# Antibody Fv variants against a Bacillales HU protein

The target was an HU family DNA-binding protein from Bacillales.

Target sequence: MMKTTEVVNAMAEITGGTKKDAKAHFDAFKEVIVGAVTRGEDVELKGLASFVSKEVAQGTARNPQTGEEIVVPAHRKASAKLAKSLRKF

Starting Fv, with the heavy and light chains each numbered sequentially: VH: QVQLVQSGAEVKKPGASVKVSCKGSGYTFARDDMHWVRQAPGQRLEWIGEIWPIIGSPKYNQKFKGRVTLTVDISASTAYMELSSLRSEDTAVYYCARAKVIDYQEIIDIWGQGTLVTVSS VL: DVVMTQSPLSLPVTPGEPASISCRSSQSLQDSNGNIYLNWYLQKPGQSPQLLIYGGSNRASGVPDRFSGSGSGTDFTLKISRVEAEDVGVYYCMQELLKPYTFGQGTKVEIK

Predicted starting complex, target first:
């Protein structure tokens, strides 16, 4: 499994730059995406992925086993989808 | 030292507009949200909206129904709040406030000194 | 909008004694992951608000440990273990789970 450090090292090889510079750019990229998702801003990275998020107000649902109505707390809901060009997605 | 410095007090007539500035220093202005909050005499604090300078896309409290416009000038490290169609109930102290992300939550932590806007006929 | 209700609205205190301020929300401020979206602010006389507690119980940088926050769901408490003269002012709870973000009415703490 390719992890963050290996992704950063590969970025440095592709650009011909230092690992330190690649780490800085990767961290900035991550900060922007995390910041957008945290704030409920959608992100589309063409050819790679999209990130969508929203705030969901408190609601109710019915327990399928007992039929009792339960409170579903307010929460934030986020997901990521691969770009269509990356196969059957 | 993180600091937010706002423009001075304003006196306006009903129907006019006001534009309050908020200059940030001591932090990377573009990275953190700027919020606007007001406090009318004898009233609770009221959230007006926010803007994240990186994308410049504001979010508003719907109570203000398009009367408020939030903008930023990153090169000047300055945020602006413009409120139009002023009414006497808009008389308040207007605050800008910076929020930073802590533990994946947006936390308002530093406030400007406030700008008194008085709307009188 | 999420309604935030503070009690008491006025709290006369004697220096050295404890104080407790309650904040109740009209709906849960705790998400399914256990995160809490409740902050406390102090507005000292003639000053702008300052952050005391975030996320229900986390003290902001530079805030004395006599301040503590607790609670979950819809019920939250700010405690001052021993009130000092410099603690006078208006205390506000604020929710930031759902926009518009909303504040309580404020609790005026004053020396009696």
């Amino acid at each position: 499994m390719m992890k963050t450090t290996e992704v950063v090292n590969a970025m440095a090889e592709i650009t011909g730059g230092t690992k330190k510079d690649a780490k800085a750019h990767f961290d900035a990229f991550k900060e922007v995406i995390v910041g957008a998702v945290t704030r409920g801003e959608d992100v589309e990275l063409k050819g790679l992925a999209s990130f969508v998020s929203k705030e969901v107000a408190q609601g109710t649902a019915r327990n399928p086993q007992t039929g009792e109505e339960i409170v579903v707390p307010a929460h934030r809901k986020a997901s990521a989808k691969l770009a269509k060009s990356l196969r059957k997605f | 030292q993180v600091q937010l410095v706002q423009s001075g007090a304003e006196v306006k007539k009903p129907g006019a507009s006001v534009k309050v500035s908020c200059k940030g220093s001591g932090y990377t202005f573009a990275r953190d949200d700027m919020h606007w909050v007001r406090q009318a005499p004898g009233q609770r604090l009221e959230w007006i909206g926010e803007i994240w300078p990186i994308i410049g896309s504001p979010k508003y409290n719907q109570k203000f129904k398009g009367r408020v416009t939030l903008t930023v000038d990153i090169s000047a490290s300055t945020a602006y709040m413009e409120l139009s169609s002023l009414r006497s109930e808009d008389t308040a102290v207007y605050y800008c406030a910076r929020a930073k992300v802590i533990d994946y939550q947006e936390i308002i932590d530093i406030w400007g000194q406030g700008t008194l806007v008085t709307v009188s006929s | 909008d999420v309604v935030m209700t503070q009690s008491p609205l006025s709290l006369p205190v004697t220096p050295g004694e404890p104080a407790s301020i309650s904040c109740r929300s009209s709906q849960s401020l705790q998400d399914s992951n256990g995160n809490i979206y409740l902050n406390w602010y102090l507005q000292k006389p003639g000053q702008s608000p300052q952050l005391l507690i975030y996320g229900g119980s986390n003290r902001a940088s530079g805030v004395p440990d006599r301040f503590s926050g607790s609670g979950s769901g819809t019920d939250f408490t700010l405690k001052i273990s021993r009130v000092e003269a410099e603690d006078v002012g208006v205390y506000y709870c604020m929710q930031e789970l759902l926009k518009p973000y909303t504040f309580g009415q404020g609790t005026k703490v004053e020396i009696k």

All structures and binding effects described here were computed, not measured.

1. With R to N at heavy position 31 and Y to E at light position 37, the binder was predicted to grip the target worse. Heavy R31 in CDR-H1 had formed a salt bridge with target E31, and light Y37 in CDR-L1 had rested against target R76. The variant could not be placed reliably, and neither edit could be singled out. The starting design remained the parent sequence.

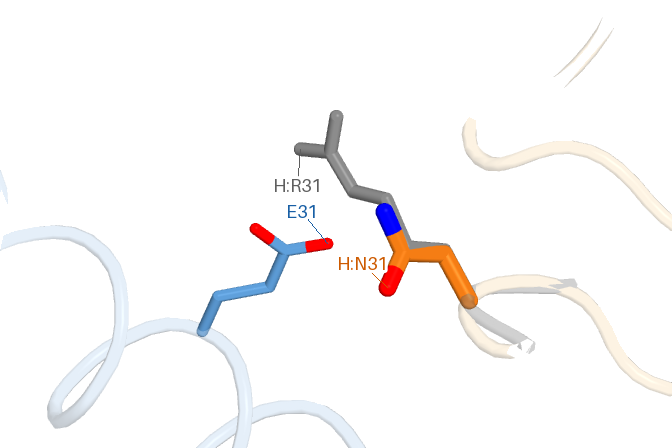
R to N at heavy position 31, overlaid on the parent pose near target E31, with the old side chain gray, the new one orange and the target blue. In every panel, a dashed line is a polar contact in that particular model; the text goes by what most predictions agree on, which may be fewer bonds.

2. S to I at light position 28 and L to K at light position 98 made for an essentially unchanged binder in the prediction. In CDR-L1, I28 kept a backbone hydrogen bond to target Q58 and added nonpolar contact with target V71 and P73. In CDR-L3, L98 had lain against target E55, A57 and A74, whereas K98 only grazed E55. Backbone hydrogen bonds from light E96 and K99 also disappeared. Gains and losses may have cancelled, and neither edit was kept.

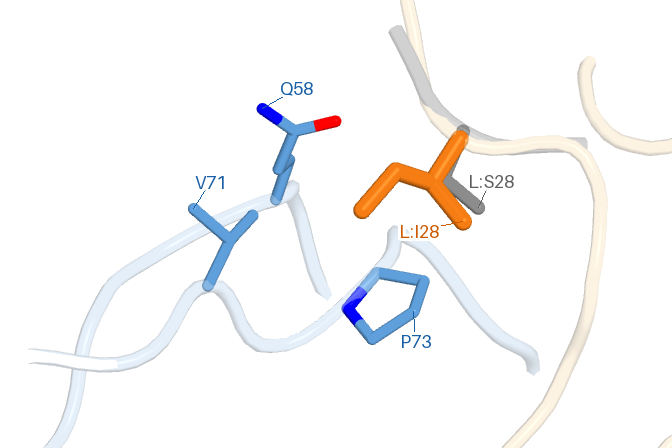
S to I at light position 28, with target Q58, V71 and P73.

3. The binder was modified by Y to Q at light position 37, and its predicted affinity held steady. The ring's contact with target R76 went unreplaced, and light D31, E96 and K99 also lost interactions, suggesting some tolerance in this region. The edit was not retained.

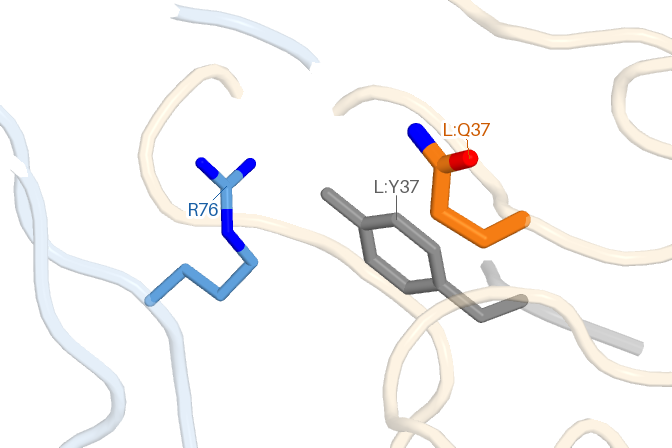
Y to Q at light position 37, with target R76.

4. With R to N at heavy position 31 alone, the modelled grip was worse. No dependable pose emerged, but short, neutral asparagine could not have reproduced the salt bridge to target E31. That loss may also have contributed in variant 1. The parent sequence stood.

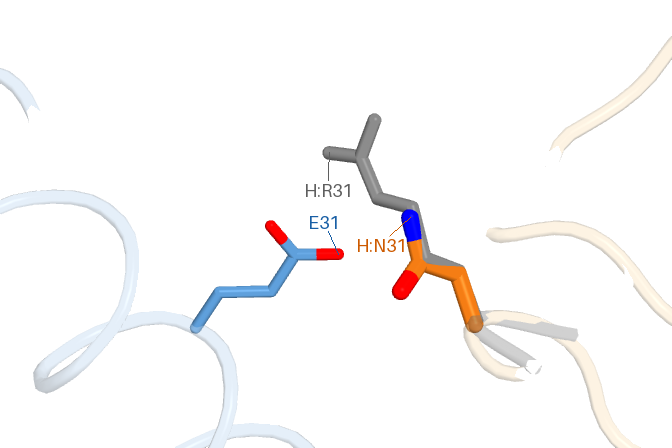
R to N at heavy position 31, overlaid on the parent pose near target E31.

5. Against the target, D to H at light position 31 made for a binder of similar computed strength. This CDR-L1 residue had touched target H75. Histidine also reached target R76 and hydrogen-bonded to its backbone, while heavy E106 gained a salt bridge to target R39. The added contacts brought no evident benefit, and the edit was set aside.

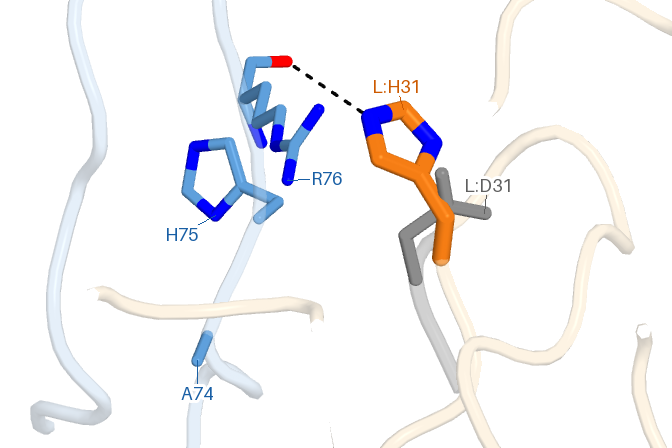
D to H at light position 31, with target A74, H75 and R76.

6. The edit was K to V at heavy position 59, and predicted affinity fell. In CDR-H2, K59 had formed a salt bridge with target E41 and a hydrogen bond to the backbone of target R39. Valine lacked the reach and charge for either, a plausible cause, although the variant's placement was uncertain. Lysine was retained.

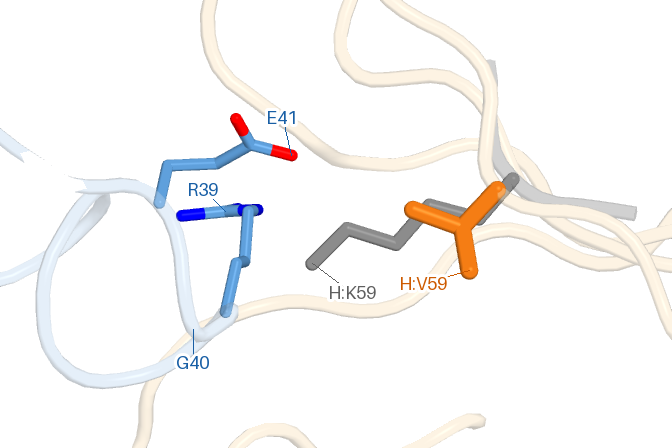
K to V at heavy position 59, with target R39, G40 and E41.

7. With R to Y at heavy position 31, the binder was expected to grip about the same. In place of the salt bridge, tyrosine lay against target E31 and V32 and hydrogen-bonded to the E31 backbone, while its own backbone bonded to target R39. Heavy W52 traded contact with target G35 for E41. The new interactions apparently offset the missing charge in this setting, but the edit was not adopted.

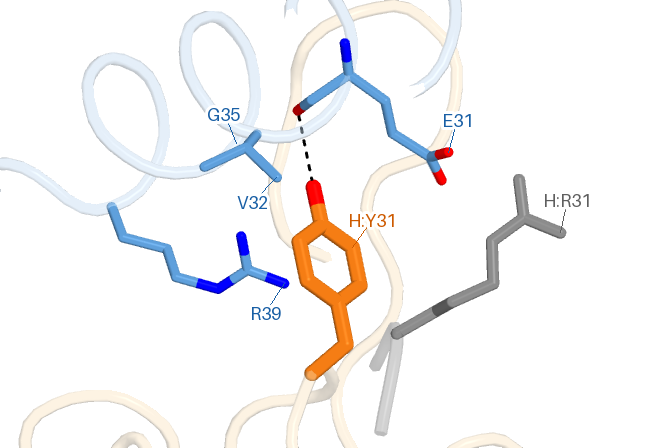
R to Y at heavy position 31, with target E31, V32, G35 and R39.

8. V to L at heavy position 101 and K to R at light position 99 made for a better predicted binder. In CDR-H3, V101 had only brushed target R39, while the longer leucine settled against target T38. In CDR-L3, arginine preserved the salt bridge and backbone hydrogen bond to target E55 and also bonded to the backbone of target R39, which heavy K59 ceased to do. Heavy E106 gained a salt bridge to R39, light Q27 bonded to the backbone of target A74, and some CDR-L1 packing was lost. Longer reach may have helped at either edited position, and both edits entered the parent sequence.

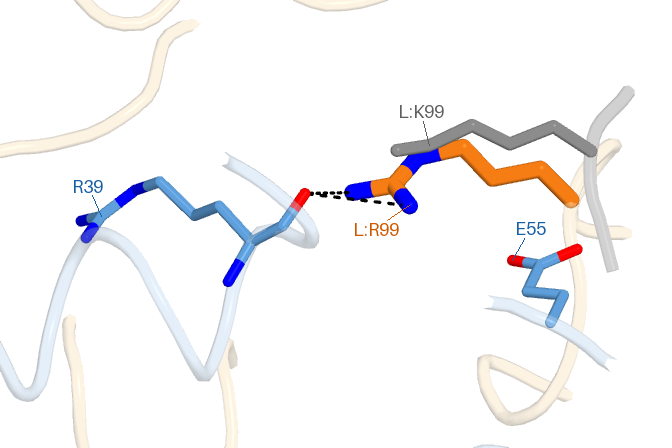
K to R at light position 99, with target R39 and E55.

9. The new parent sequence was modified by R to Y at heavy position 31, and its computed affinity fell sharply. The salt bridge to target E31 was forfeited, and no reliable pose was available to explain the contrast with variant 7. Tyrosine's ability to compensate seemed to depend on the rest of the interface. Arginine stayed.

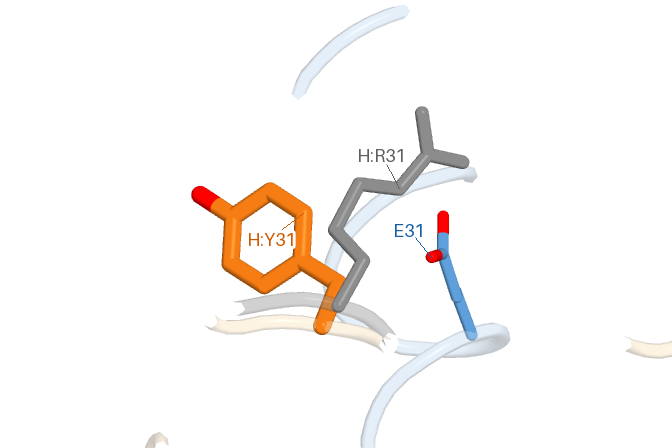
R to Y at heavy position 31, overlaid on the parent pose near target E31.

10. With Q to L at heavy position 105 and Q to E at light position 27, the predicted grip was worse. Neither residue at heavy 105 in CDR-H3 engaged the target consistently. Light E27 still touched target A74 but hydrogen-bonded to the backbone of target Q58 instead of A74, and light L97 and L98 gained packing. These contacts did not explain the decline, and both edits were dropped.

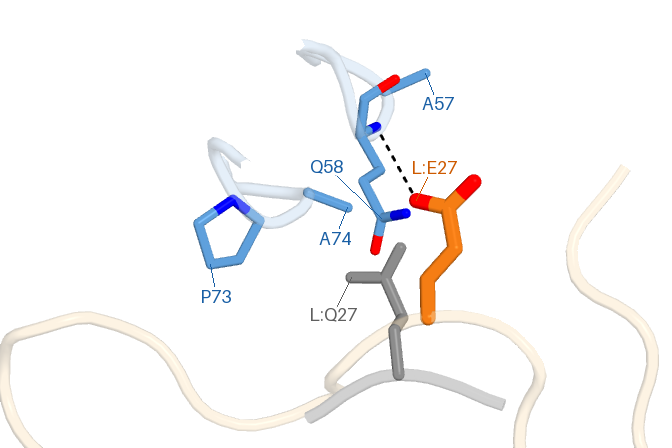
Q to E at light position 27, with target A57, Q58, P73 and A74.

11. P to T at heavy position 58 made for a binder of about the same modelled strength. This CDR-H2 position had no lasting target contact before or after, although neighbouring heavy S57 gained a hydrogen bond to target E41. The parent sequence was kept.

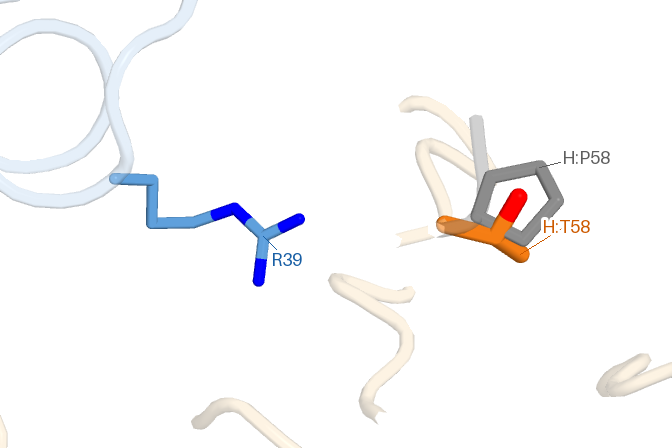
P to T at heavy position 58, with target R39.

12. The binder received L to V at heavy position 101 and Y to P at heavy position 104, and its expected affinity fell. These CDR-H3 residues had covered target T38 and V34, respectively, whereas valine only skimmed R39 and proline T38. Heavy E106 and light Q27 also lost contacts. Reduced coverage of the helix or proline's constraint on the loop could have been responsible. Neither edit was carried forward.

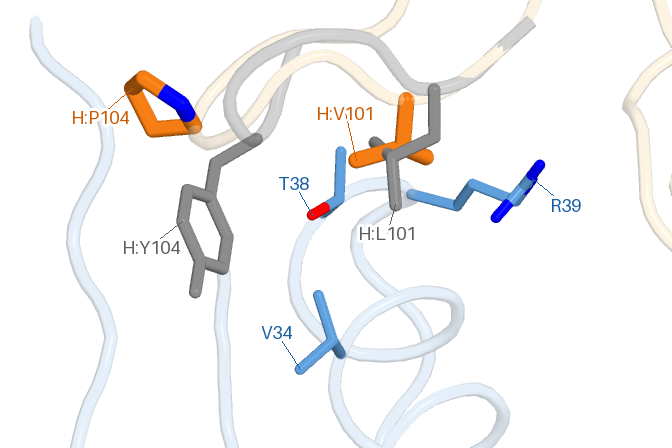
L to V at heavy position 101 and Y to P at heavy position 104, with target V34, T38 and R39.

13. With E to W at heavy position 106, the binder was predicted to grip the target better. This CDR-H3 glutamate had touched target R39 and formed a salt bridge with it. Tryptophan spread across target G35, T38 and R39, hydrogen-bonding to T38 and the G35 backbone. Its broad ring probably suited the helix surface left open by glycine. Heavy E50 gained a salt bridge to R39, perhaps replacing the lost one, although the positive heavy K59 also drew close to that arginine. The edit joined the parent sequence.

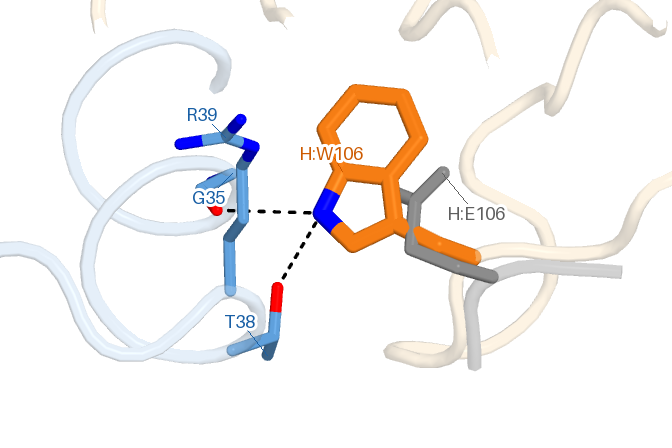
E to W at heavy position 106, with target G35, T38 and R39.

14. Against the target, W to A at heavy position 52 made for a worse predicted binder. The CDR-H2 tryptophan had covered target G35, A36 and R39, but alanine reached only R39, and heavy E50 and K59 lost their contacts with that residue. The ring likely both covered the helix and supported the arrangement around R39. Tryptophan was retained.

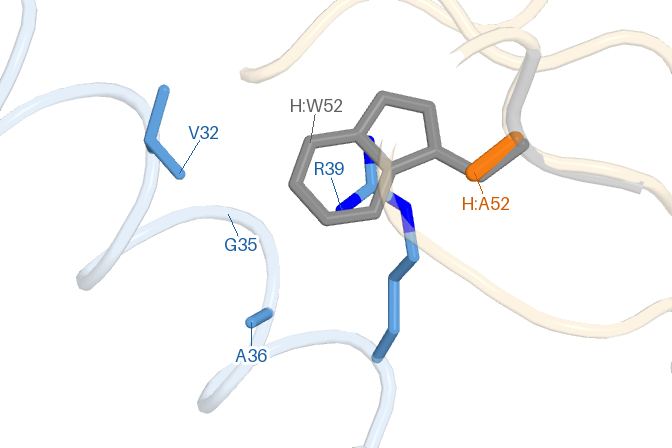
W to A at heavy position 52, with target V32, G35, A36 and R39.

15. The edits were L to Y at heavy position 101 and Y to G at heavy position 104, and computed affinity fell. Both parent residues had by now rested on target V34. Y101 touched target V34 and T38, but G104 made no stable contact, and heavy W106 lost its hydrogen bond to target G35. As in variant 12, removing the Y104 ring may have been costly, though that edit was not isolated. Both edits were discarded.

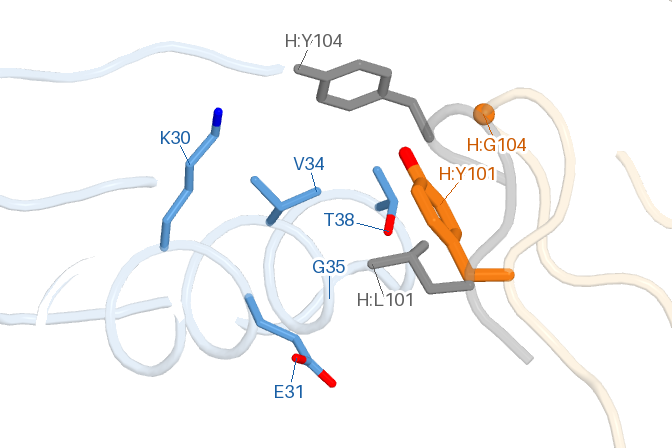
L to Y at heavy position 101 and Y to G at heavy position 104, with target V34, G35 and T38.

16. With L to Y at light position 97, the modelled grip was better. The CDR-L3 leucine had bonded to target R76 through its own backbone. Tyrosine lay against target H75 and R76 and hydrogen-bonded to the R76 backbone. An aromatic ring with a polar tip probably suited these polar strand residues better than an aliphatic side chain. The edit was kept.

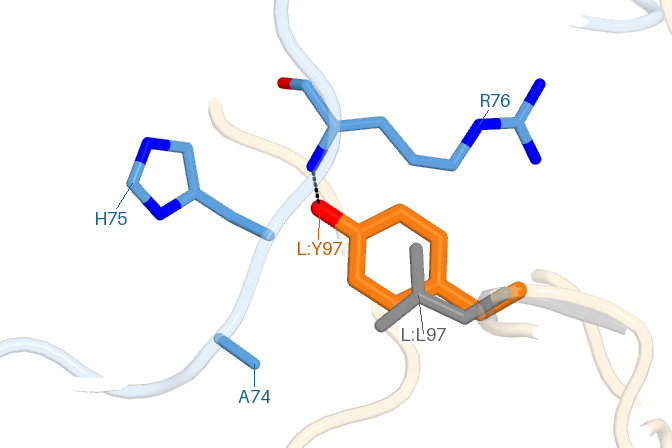
L to Y at light position 97, with target A74, H75 and R76.

The best design overall was variant 16, which carried heavy L101 and W106 and light Y97 and R99. It was predicted to bind far better than the starting design, with moderate confidence in the modelled interface.

Final sequence: VH: QVQLVQSGAEVKKPGASVKVSCKGSGYTFARDDMHWVRQAPGQRLEWIGEIWPIIGSPKYNQKFKGRVTLTVDISASTAYMELSSLRSEDTAVYYCARAKLIDYQWIIDIWGQGTLVTVSS VL: DVVMTQSPLSLPVTPGEPASISCRSSQSLQDSNGNIYLNWYLQKPGQSPQLLIYGGSNRASGVPDRFSGSGSGTDFTLKISRVEAEDVGVYYCMQEYLRPYTFGQGTKVEIK

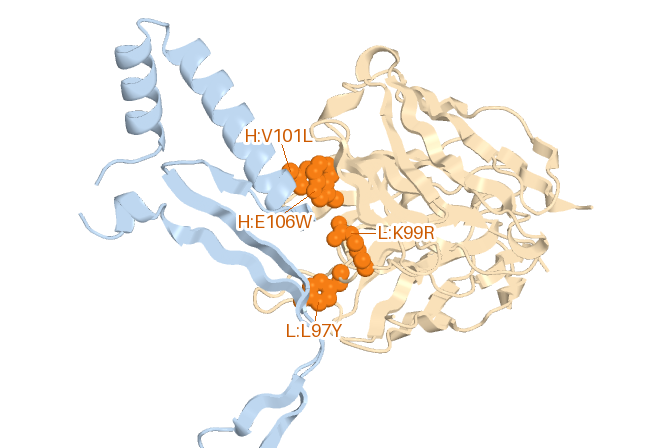
The final complex, with the target pale blue, the binder pale orange and side chains that differ from the start as orange spheres.

On the target helix, the predictions favored large heavy-chain side chains: W52 and W106 over target G35 and R39, and L101 and Y104 against target V34, although the last two were only edited alongside other positions. Complementary charges surrounded this patch, with heavy R31 facing target E31, heavy D33 and E50 facing target R39, and heavy K59 facing target E41. On the target strands, the predictions favored an aromatic hydrogen-bond donor at light 97 against H75 and R76, and possibly arginine at light 99 between E55 and the R39 backbone. They argued against shrinking heavy W52 or, less certainly, Y104, and against removing the positive charge at heavy 31 or 59. Extra CDR-L1 contacts were not enough to improve predicted binding.